Researcher: The target is the endoribonuclease MazF from Campylobacterales: MVMANYIPQSGDLIWLDFTPQSGHEQKGKRPALVVSPKEYNHKSGLCLCVPLTSKIKGYPFEVPCTIQGKRGVILSDQLKSVDFKARGAGFIQQCDIETLSAVKENLALLLEF

The starting nanobody, numbered sequentially, is: EVQLVESGGGLVQPGGSLRLSCAASGFTFPIIIMAWYRQAPGKGRELVAGIIQGVGTYYADSVKGRFTISRDNAKNTLYLQMNSLRPEDTAVYYCAALESSGPIDLNKFHWGQGTLVTVSS

The two are predicted to dock like this:
Amino acid sequence: MVMANYIPQSGDLIWLDFTPQSGHEQKGKRPALVVSPKEYNHKSGLCLCVPLTSKIKGYPFEVPCTIQGKRGVILSDQLKSVDFKARGAGFIQQCDIETLSAVKENLALLLEF
Amino acid sequence: EVQLVESGGGLVQPGGSLRLSCAASGFTFPIIIMAWYRQAPGKGRELVAGIIQGVGTYYADSVKGRFTISRDNAKNTLYLQMNSLRPEDTAVYYCAALESSGPIDLNKFHWGQGTLVTVSS
């Protein structure tokens, strides 16, 4: 593995490995958008992220996002704190600023709901 | 079980200041959101200000420039500095917190018992 010392930063789209501890179900690698800044991530060993999915339902907190030509949505309401080293975080690409801003706005709206 | 204990409410004249505190204890997972909500008599609960850990702070338009939210992560204590208080700020103020164990859902927030702030001449 050649991903030594990667520290996620805000706006990074990353692979995370959610392999169960002892389960028979394989979660595999899942893409996620990092929303927390690099300084926080580096000092804490954690990052705050929201998952991506290809299952587009049209919910109000979905944000469209394309990874490597494949369409999907970011689920802004599923914010998680993740140990990115334990989950084998791998950089994919940086999302555009409009996508990141839309996700952050949805997080603010969720506080009002 | 998470417990949130608010303090610092009271009676203050218009233009005055108060500082609210909220001490969190008993959490199992990291607390990723802490926020102040308020409820005036006969009205629904509304967001005043919130912190999403590592992401940012958020304020209702009605309090921007007058209130400042802050958090001491070492003590898991949330603060609200309220300046230039107005009669419409009269409400019970509630501390709320969400642990990092699932989707953002106000029904999964832990809530304090509230502290009353009264702004009147």

Modeller: All structures and binding outcomes here are computed rather than measured.

Researcher: The first step makes L106Y and F109N in the binder's CDR3. L106 rests against target F113, while F109 grazes target L111. What happens?

Modeller: The pair is predicted to weaken binding greatly, and no reliable pose emerges. Added bulk at 106 or lost hydrophobic surface at 109 could be responsible.

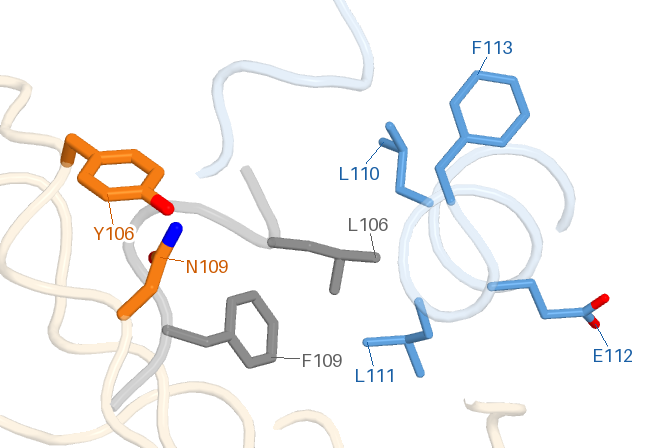
L106Y and F109N overlaid on the earlier pose near target L111 and F113, with old side chains gray, new ones orange and target residues blue. Throughout, dashed lines are the polar contacts of just the one model drawn; the text goes by what most predictions agree on, which may be fewer bonds.

Researcher: What about I104V? This CDR3 isoleucine contacts target L79 and L110 and shares a backbone hydrogen bond with target D77.

Modeller: It scores below the starting design, with an uncertain pose. Valine is one carbon smaller and may fit less snugly against those leucines.

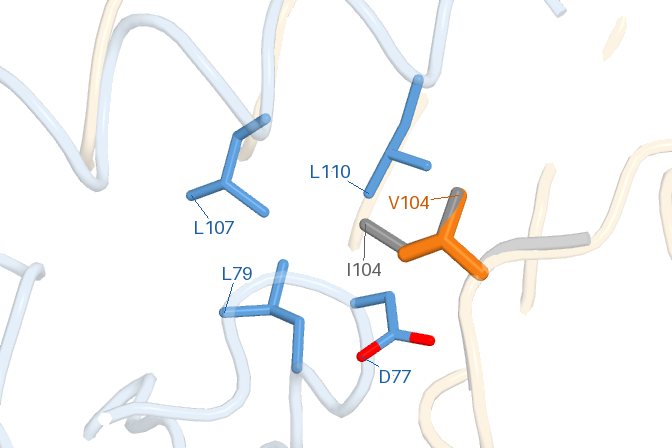
I104V beside target D77, L79 and L110.

Researcher: CDR3's S100 lies against target S81. How does S100M fare?

Modeller: It is a much poorer predicted binder, without a dependable pose. A long, nonpolar methionine probably suits this close approach to a serine badly.

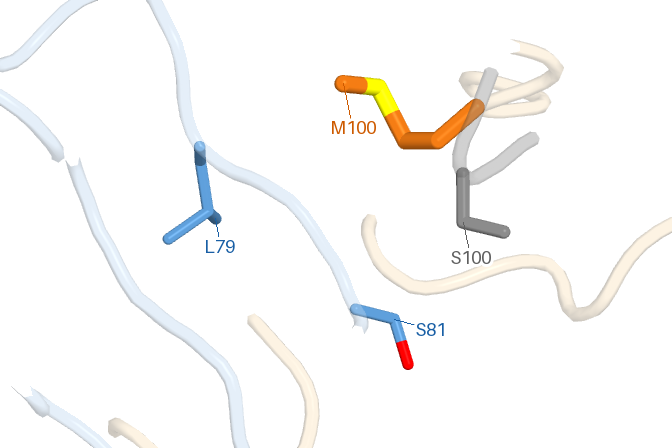
S100M overlaid on the earlier pose near target L79 and S81.

Researcher: Next come G54R and L106V. G54, in CDR2, brushes target S36, P37 and Y40, and L106 meets target F113.

Modeller: Together they are computed to be strongly unfavorable. The binder's placement is unclear; arginine may crowd the space around glycine, but the two effects cannot be separated.

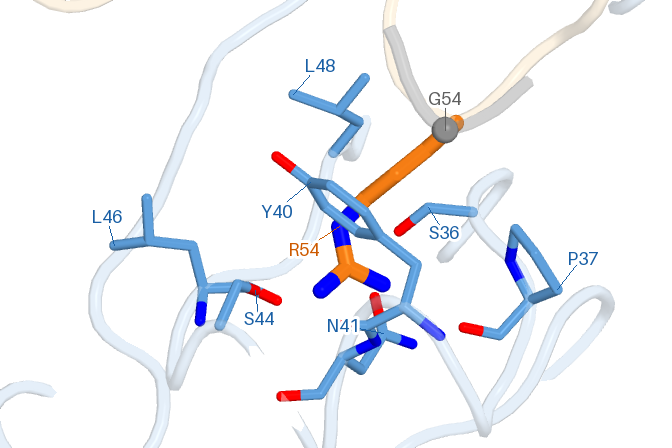
G54R overlaid on the earlier pose near target S36, P37 and Y40.

Researcher: And I32E with F109M? CDR1's I32 contacts target L79 and S81, while F109 just reaches target L111.

Modeller: These changes are expected to hurt, and they yield no trustworthy pose. Burying a charge beside a leucine could be costly, as could losing the aromatic ring.

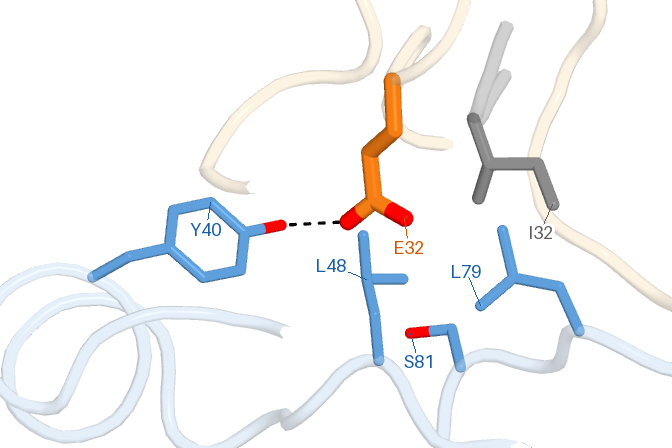
I32E near target L48, L79 and S81.

Researcher: What does L106I do where the binder's leucine meets target F113?

Modeller: It is predicted to strengthen binding and becomes the current lead. Isoleucine keeps that contact, binder Y37 and F109 now also meet F113, and binder S100 gains a hydrogen bond to target S81's backbone. Branching nearer the backbone may let neighboring side chains gather around the target's terminal ring.

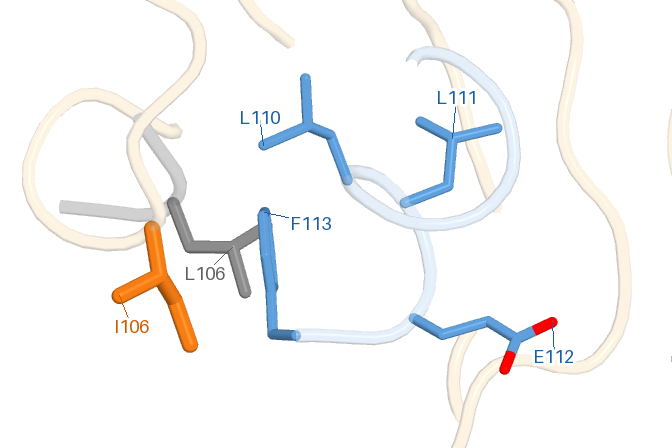
L106I beside target L110, L111, E112 and F113.

Researcher: With L106I carried forward, G54L replaces the glycine skimming target S36, P37 and Y40.

Modeller: That scores far below the current lead and leaves the pose unresolved. There is probably too little room for leucine.

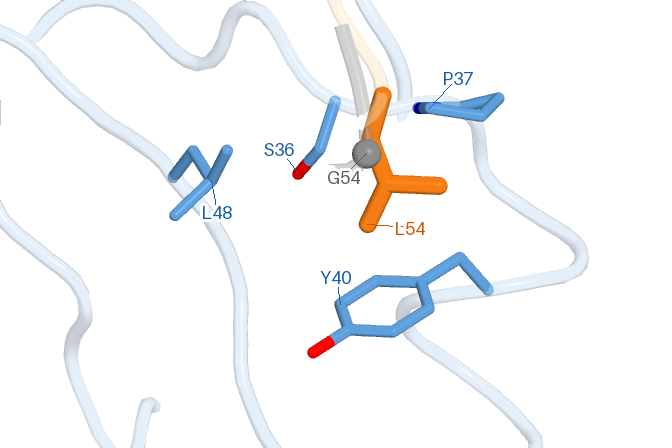
G54L near target S36, P37 and Y40.

Researcher: How about I104M, at the residue that bonds to target D77's backbone and touches target L79 and L110?

Modeller: Predicted binding weakens sharply, with no convincing pose. Taken with valine's result, this suggests that isoleucine's shape matters beyond being hydrophobic.

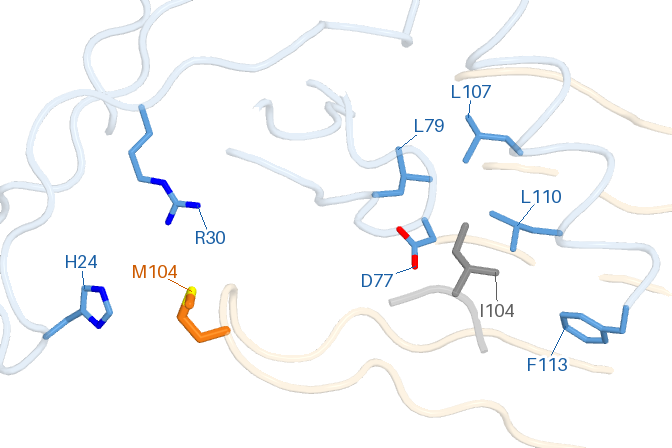
I104M overlaid on the earlier pose near target D77, L79 and L110.

Researcher: Now I32R and G102I. I32 sits against target L79, which CDR3's G102 only grazes.

Modeller: The combination is expected to hurt badly, and the binder cannot be placed reliably. Charge beside the leucine, or bulk where the loop may need glycine's flexibility, could explain it.

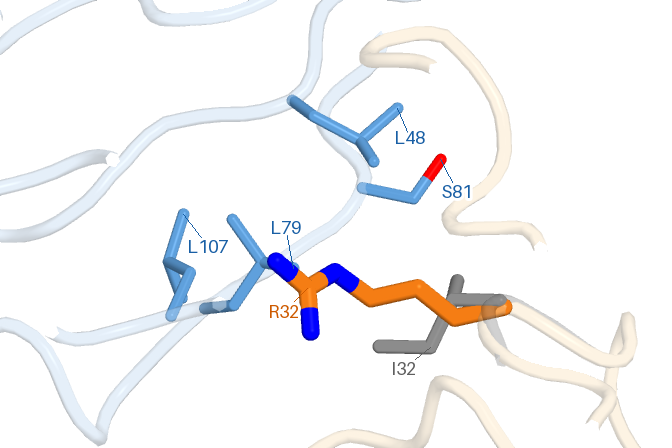
I32R overlaid on the earlier pose near target L48, L79 and S81.

Researcher: What of P30D with I104V? CDR1's P30 has no consistent target contact; I104 engages target D77, L79 and L110.

Modeller: This is a far poorer predicted binder, lacking a settled pose. I104V already scores lower alone in the starting design, and replacing proline might also loosen CDR1.

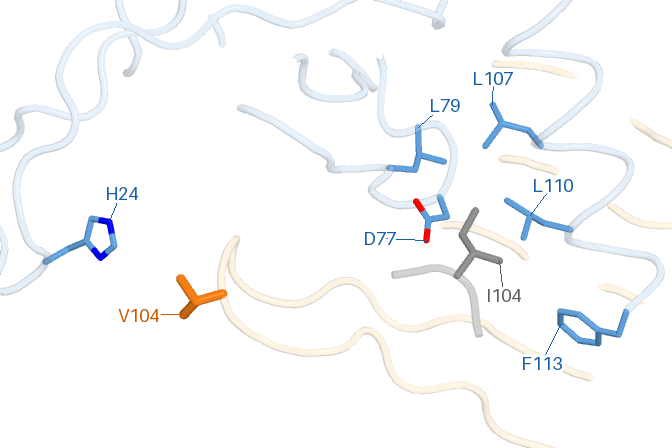
I104V overlaid on the earlier pose near target D77, L79 and L110.

Researcher: Q53E changes a CDR2 glutamine that leans on target Y40. What follows?

Modeller: It is computed to be favorable and joins L106I in the current lead. Glutamate, similar in shape but negatively charged, still leans on Y40. The contacts do not explain the gain.

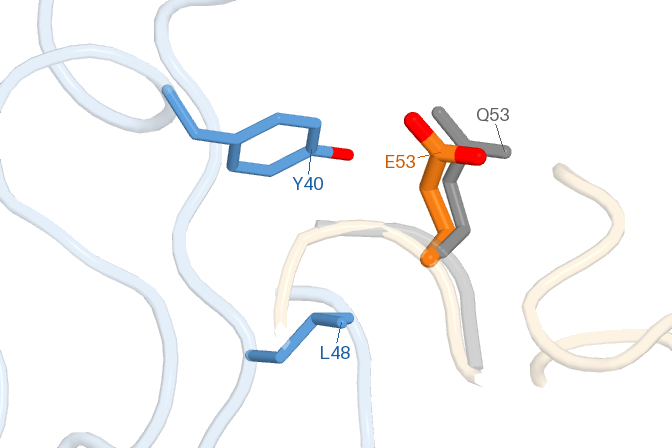
Q53E beside target Y40 and L48.

Researcher: Next are P30D and G54A. In this lead, P30 brushes target S81, and G54 skims target V35, S36, P37, Y40 and L48.

Modeller: The pair scores below the current lead. A54 settles against target P37 and Y40, while D30 grazes target L46. Losing proline's rigidity or putting charge near a leucine may outweigh the added packing, though neither change is isolated.

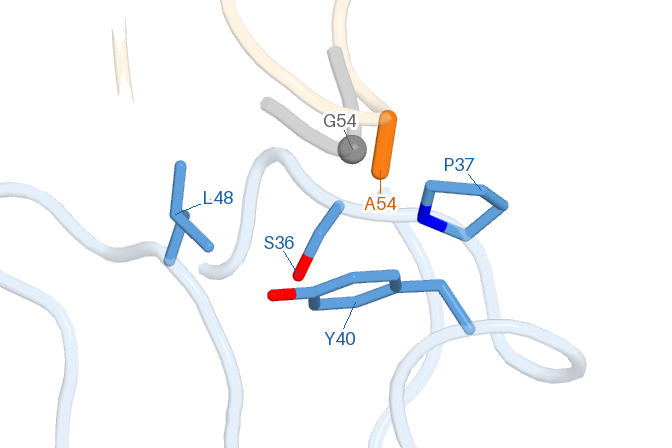
G54A near target S36, P37 and Y40.

Researcher: And I106G, at the isoleucine contacting target F113?

Modeller: It is predicted to weaken binding severely, and no clear pose remains. Removing the side chain probably leaves the target's ring poorly supported and CDR3 more mobile.

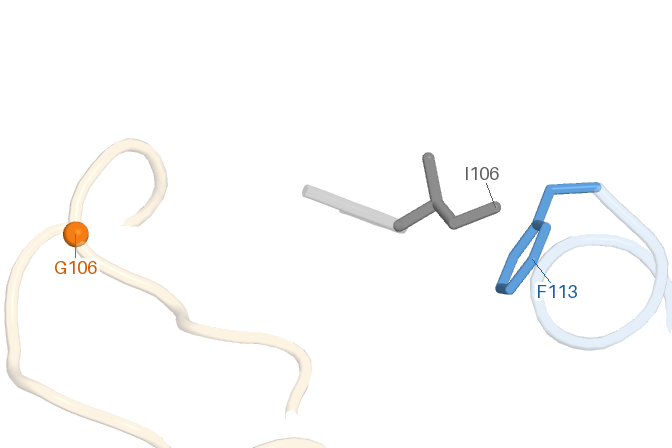
I106G overlaid on the earlier pose beside target F113.

Researcher: Binder F109 also rests on target F113. How does F109Y compare?

Modeller: It scores far below the current lead. Tyrosine only brushes target L111 and F113. That target ring leaves binder Y37 for A35, L47 and I52, and binder L47 loses target L111 and E112. The added hydroxyl may be hard to accommodate in this hydrophobic cluster, displacing the target's tail.

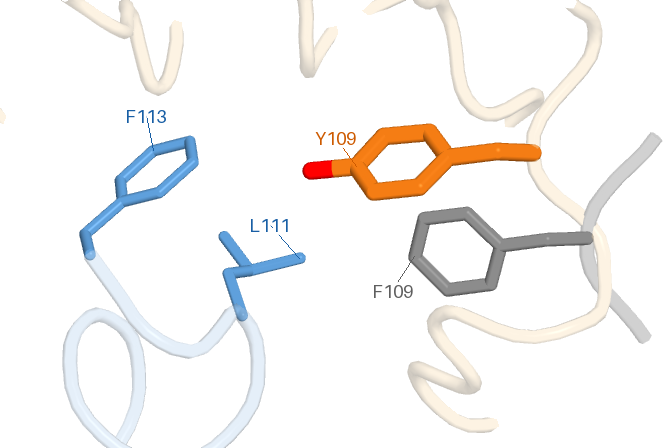
F109Y beside target L111 and F113.

Researcher: What about G54L with E53 now present? The glycine lightly contacts target V35, S36, P37, Y40 and L48.

Modeller: Again it is computed to be highly unfavorable, with no credible pose. The neighboring glutamate apparently does nothing to relieve the likely crowding.

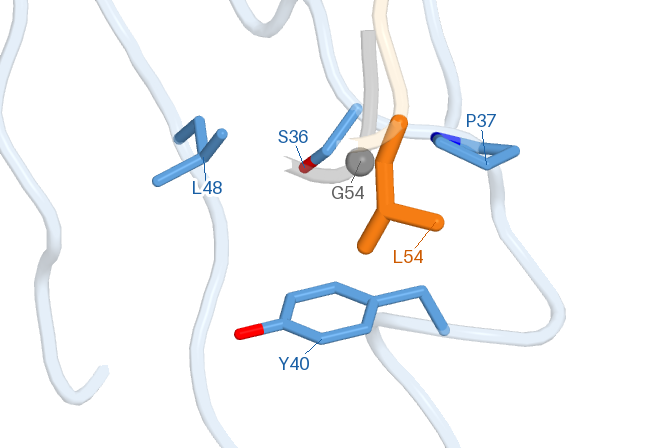
G54L near target S36, P37, Y40 and L48.

Researcher: This step pairs G54A, at that same glycine, with K108S. CDR3's K108 has no lasting contact with the target.

Modeller: The result is a much better predicted binder, and both changes enter the current lead. A54 rests on target Y40, and binder E53 gains target L48, while binder V55 loses target V35. S108 makes no steady contact either. A methyl group may fit where larger groups cannot, and removing lysine may alter the loop's charge or shape. Since G54A scores lower alongside P30D, alanine cannot take sole credit.

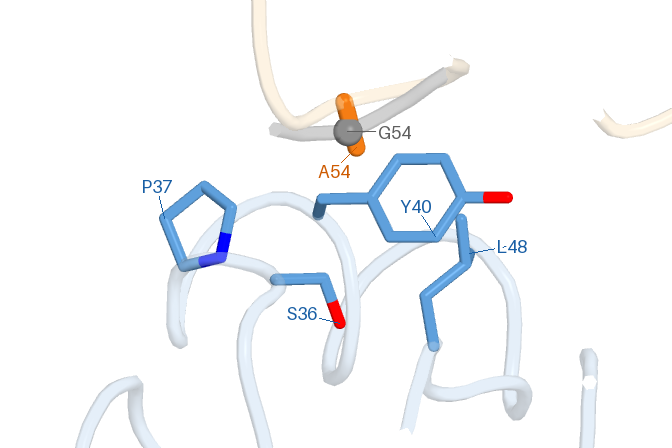
G54A beside target P37, Y40 and L48.

Researcher: Then I104M with D105L? I104 now contacts target D77 and L110, retaining its backbone bond to D77. CDR3's D105 grazes target F113.

Modeller: They are expected to hurt considerably. M104 meets target F18 instead, without the D77 bond, and L105 forms a backbone hydrogen bond with target K80. Binder I33 loses target L111, and binder I106 loses target F113. The loop seems to shift out of its seat, consistent with methionine's earlier result.

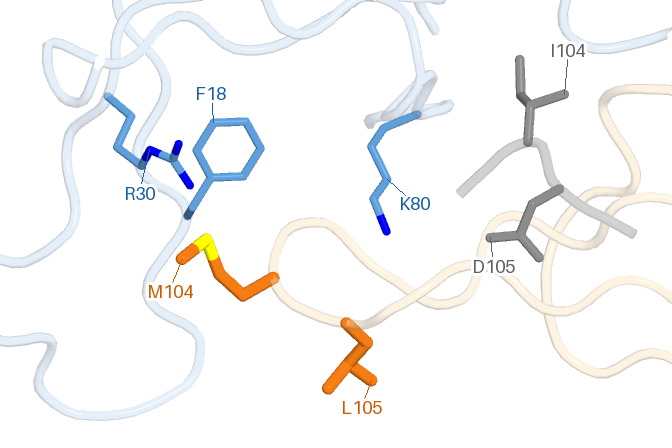
I104M and D105L near target F18, R30 and K80, with the old binder overlaid on the new pose.

Researcher: How do G102A and I104V fare? G102 skims target L79 and K80, while I104 holds target D77 and L110.

Modeller: They score below the current lead. A102 keeps the same light contacts, and V104 retains the backbone bond and L110 contact but no longer nestles against D77. Binder E53 loses target L48, and binder S100 loses its hydrogen bond to target S81. Valine again may underfill the site, though alanine could contribute.

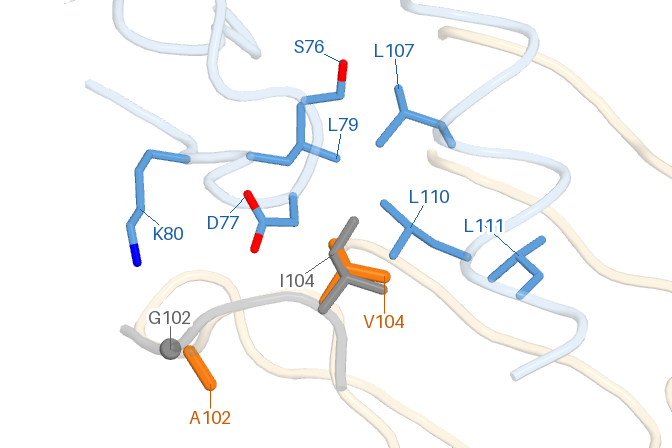
I104V and G102A near target D77, L79, K80 and L110.

Researcher: And I106V, shortening the side chain against target F113?

Modeller: It is predicted to weaken binding greatly. V106 instead contacts target L111 and E112 and forms a backbone hydrogen bond with target L110. Target F113 moves from binder Y37 to I33, A35 and L47, while binder L47 loses target L111 and E112. Valine may be too short to hold the ring in place, and the new bond apparently cannot compensate.

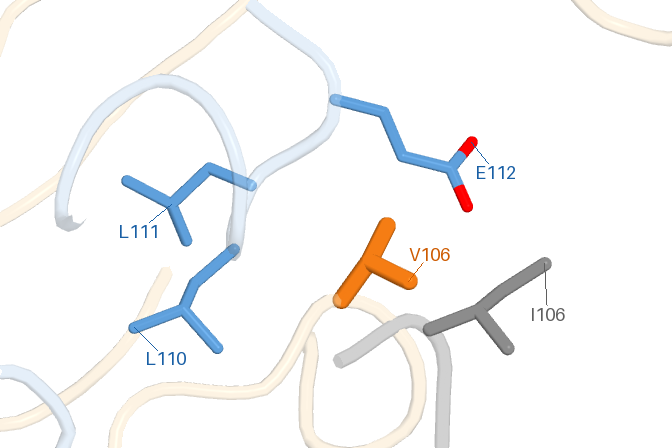
I106V near target L110, L111 and E112, with the old binder overlaid on the new pose.

Researcher: Which design comes out best overall?

Modeller: The one carrying L106I, Q53E, G54A and K108S scores far above the start and has a confidently predicted interface: EVQLVESGGGLVQPGGSLRLSCAASGFTFPIIIMAWYRQAPGKGRELVAGIIEAVGTYYADSVKGRFTISRDNAKNTLYLQMNSLRPEDTAVYYCAALESSGPIDINSFHWGQGTLVTVSS

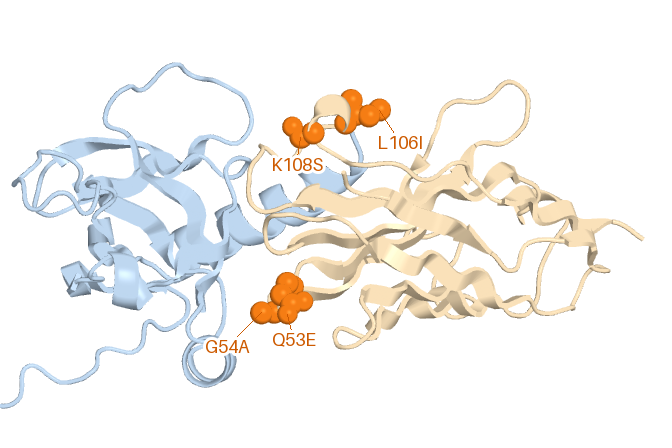
The final complex, with the target pale blue, the binder pale orange and side chains differing from the start as orange spheres.

Researcher: What does this target want from a binder?

Modeller: The predictions favor a closely fitted hydrophobic surface around the target's C-terminal residues. Binder Y37, I106, F109 and W111 surround target F113. Binder I33, L47, I52 and Y58 cover target L111, whose backbone hydrogen-bonds to binder Y37. Binder I104 and S100 add hydrogen bonds to the backbones of target D77 and S81, respectively.

On the binder, isoleucine is favored at 104 and 106, phenylalanine at 109 and small serine at 100. Against target Y40, the predictions prefer glutamate at 53 and a small residue at 54, with alanine favored in company with S108. They argue against bulk at 54 or 100, shorter side chains at 104 or 106, methionine at 104 and a hydroxyl at 109. Charge at 32 and aspartate at 30 also look unfavorable, though that evidence comes only from paired changes.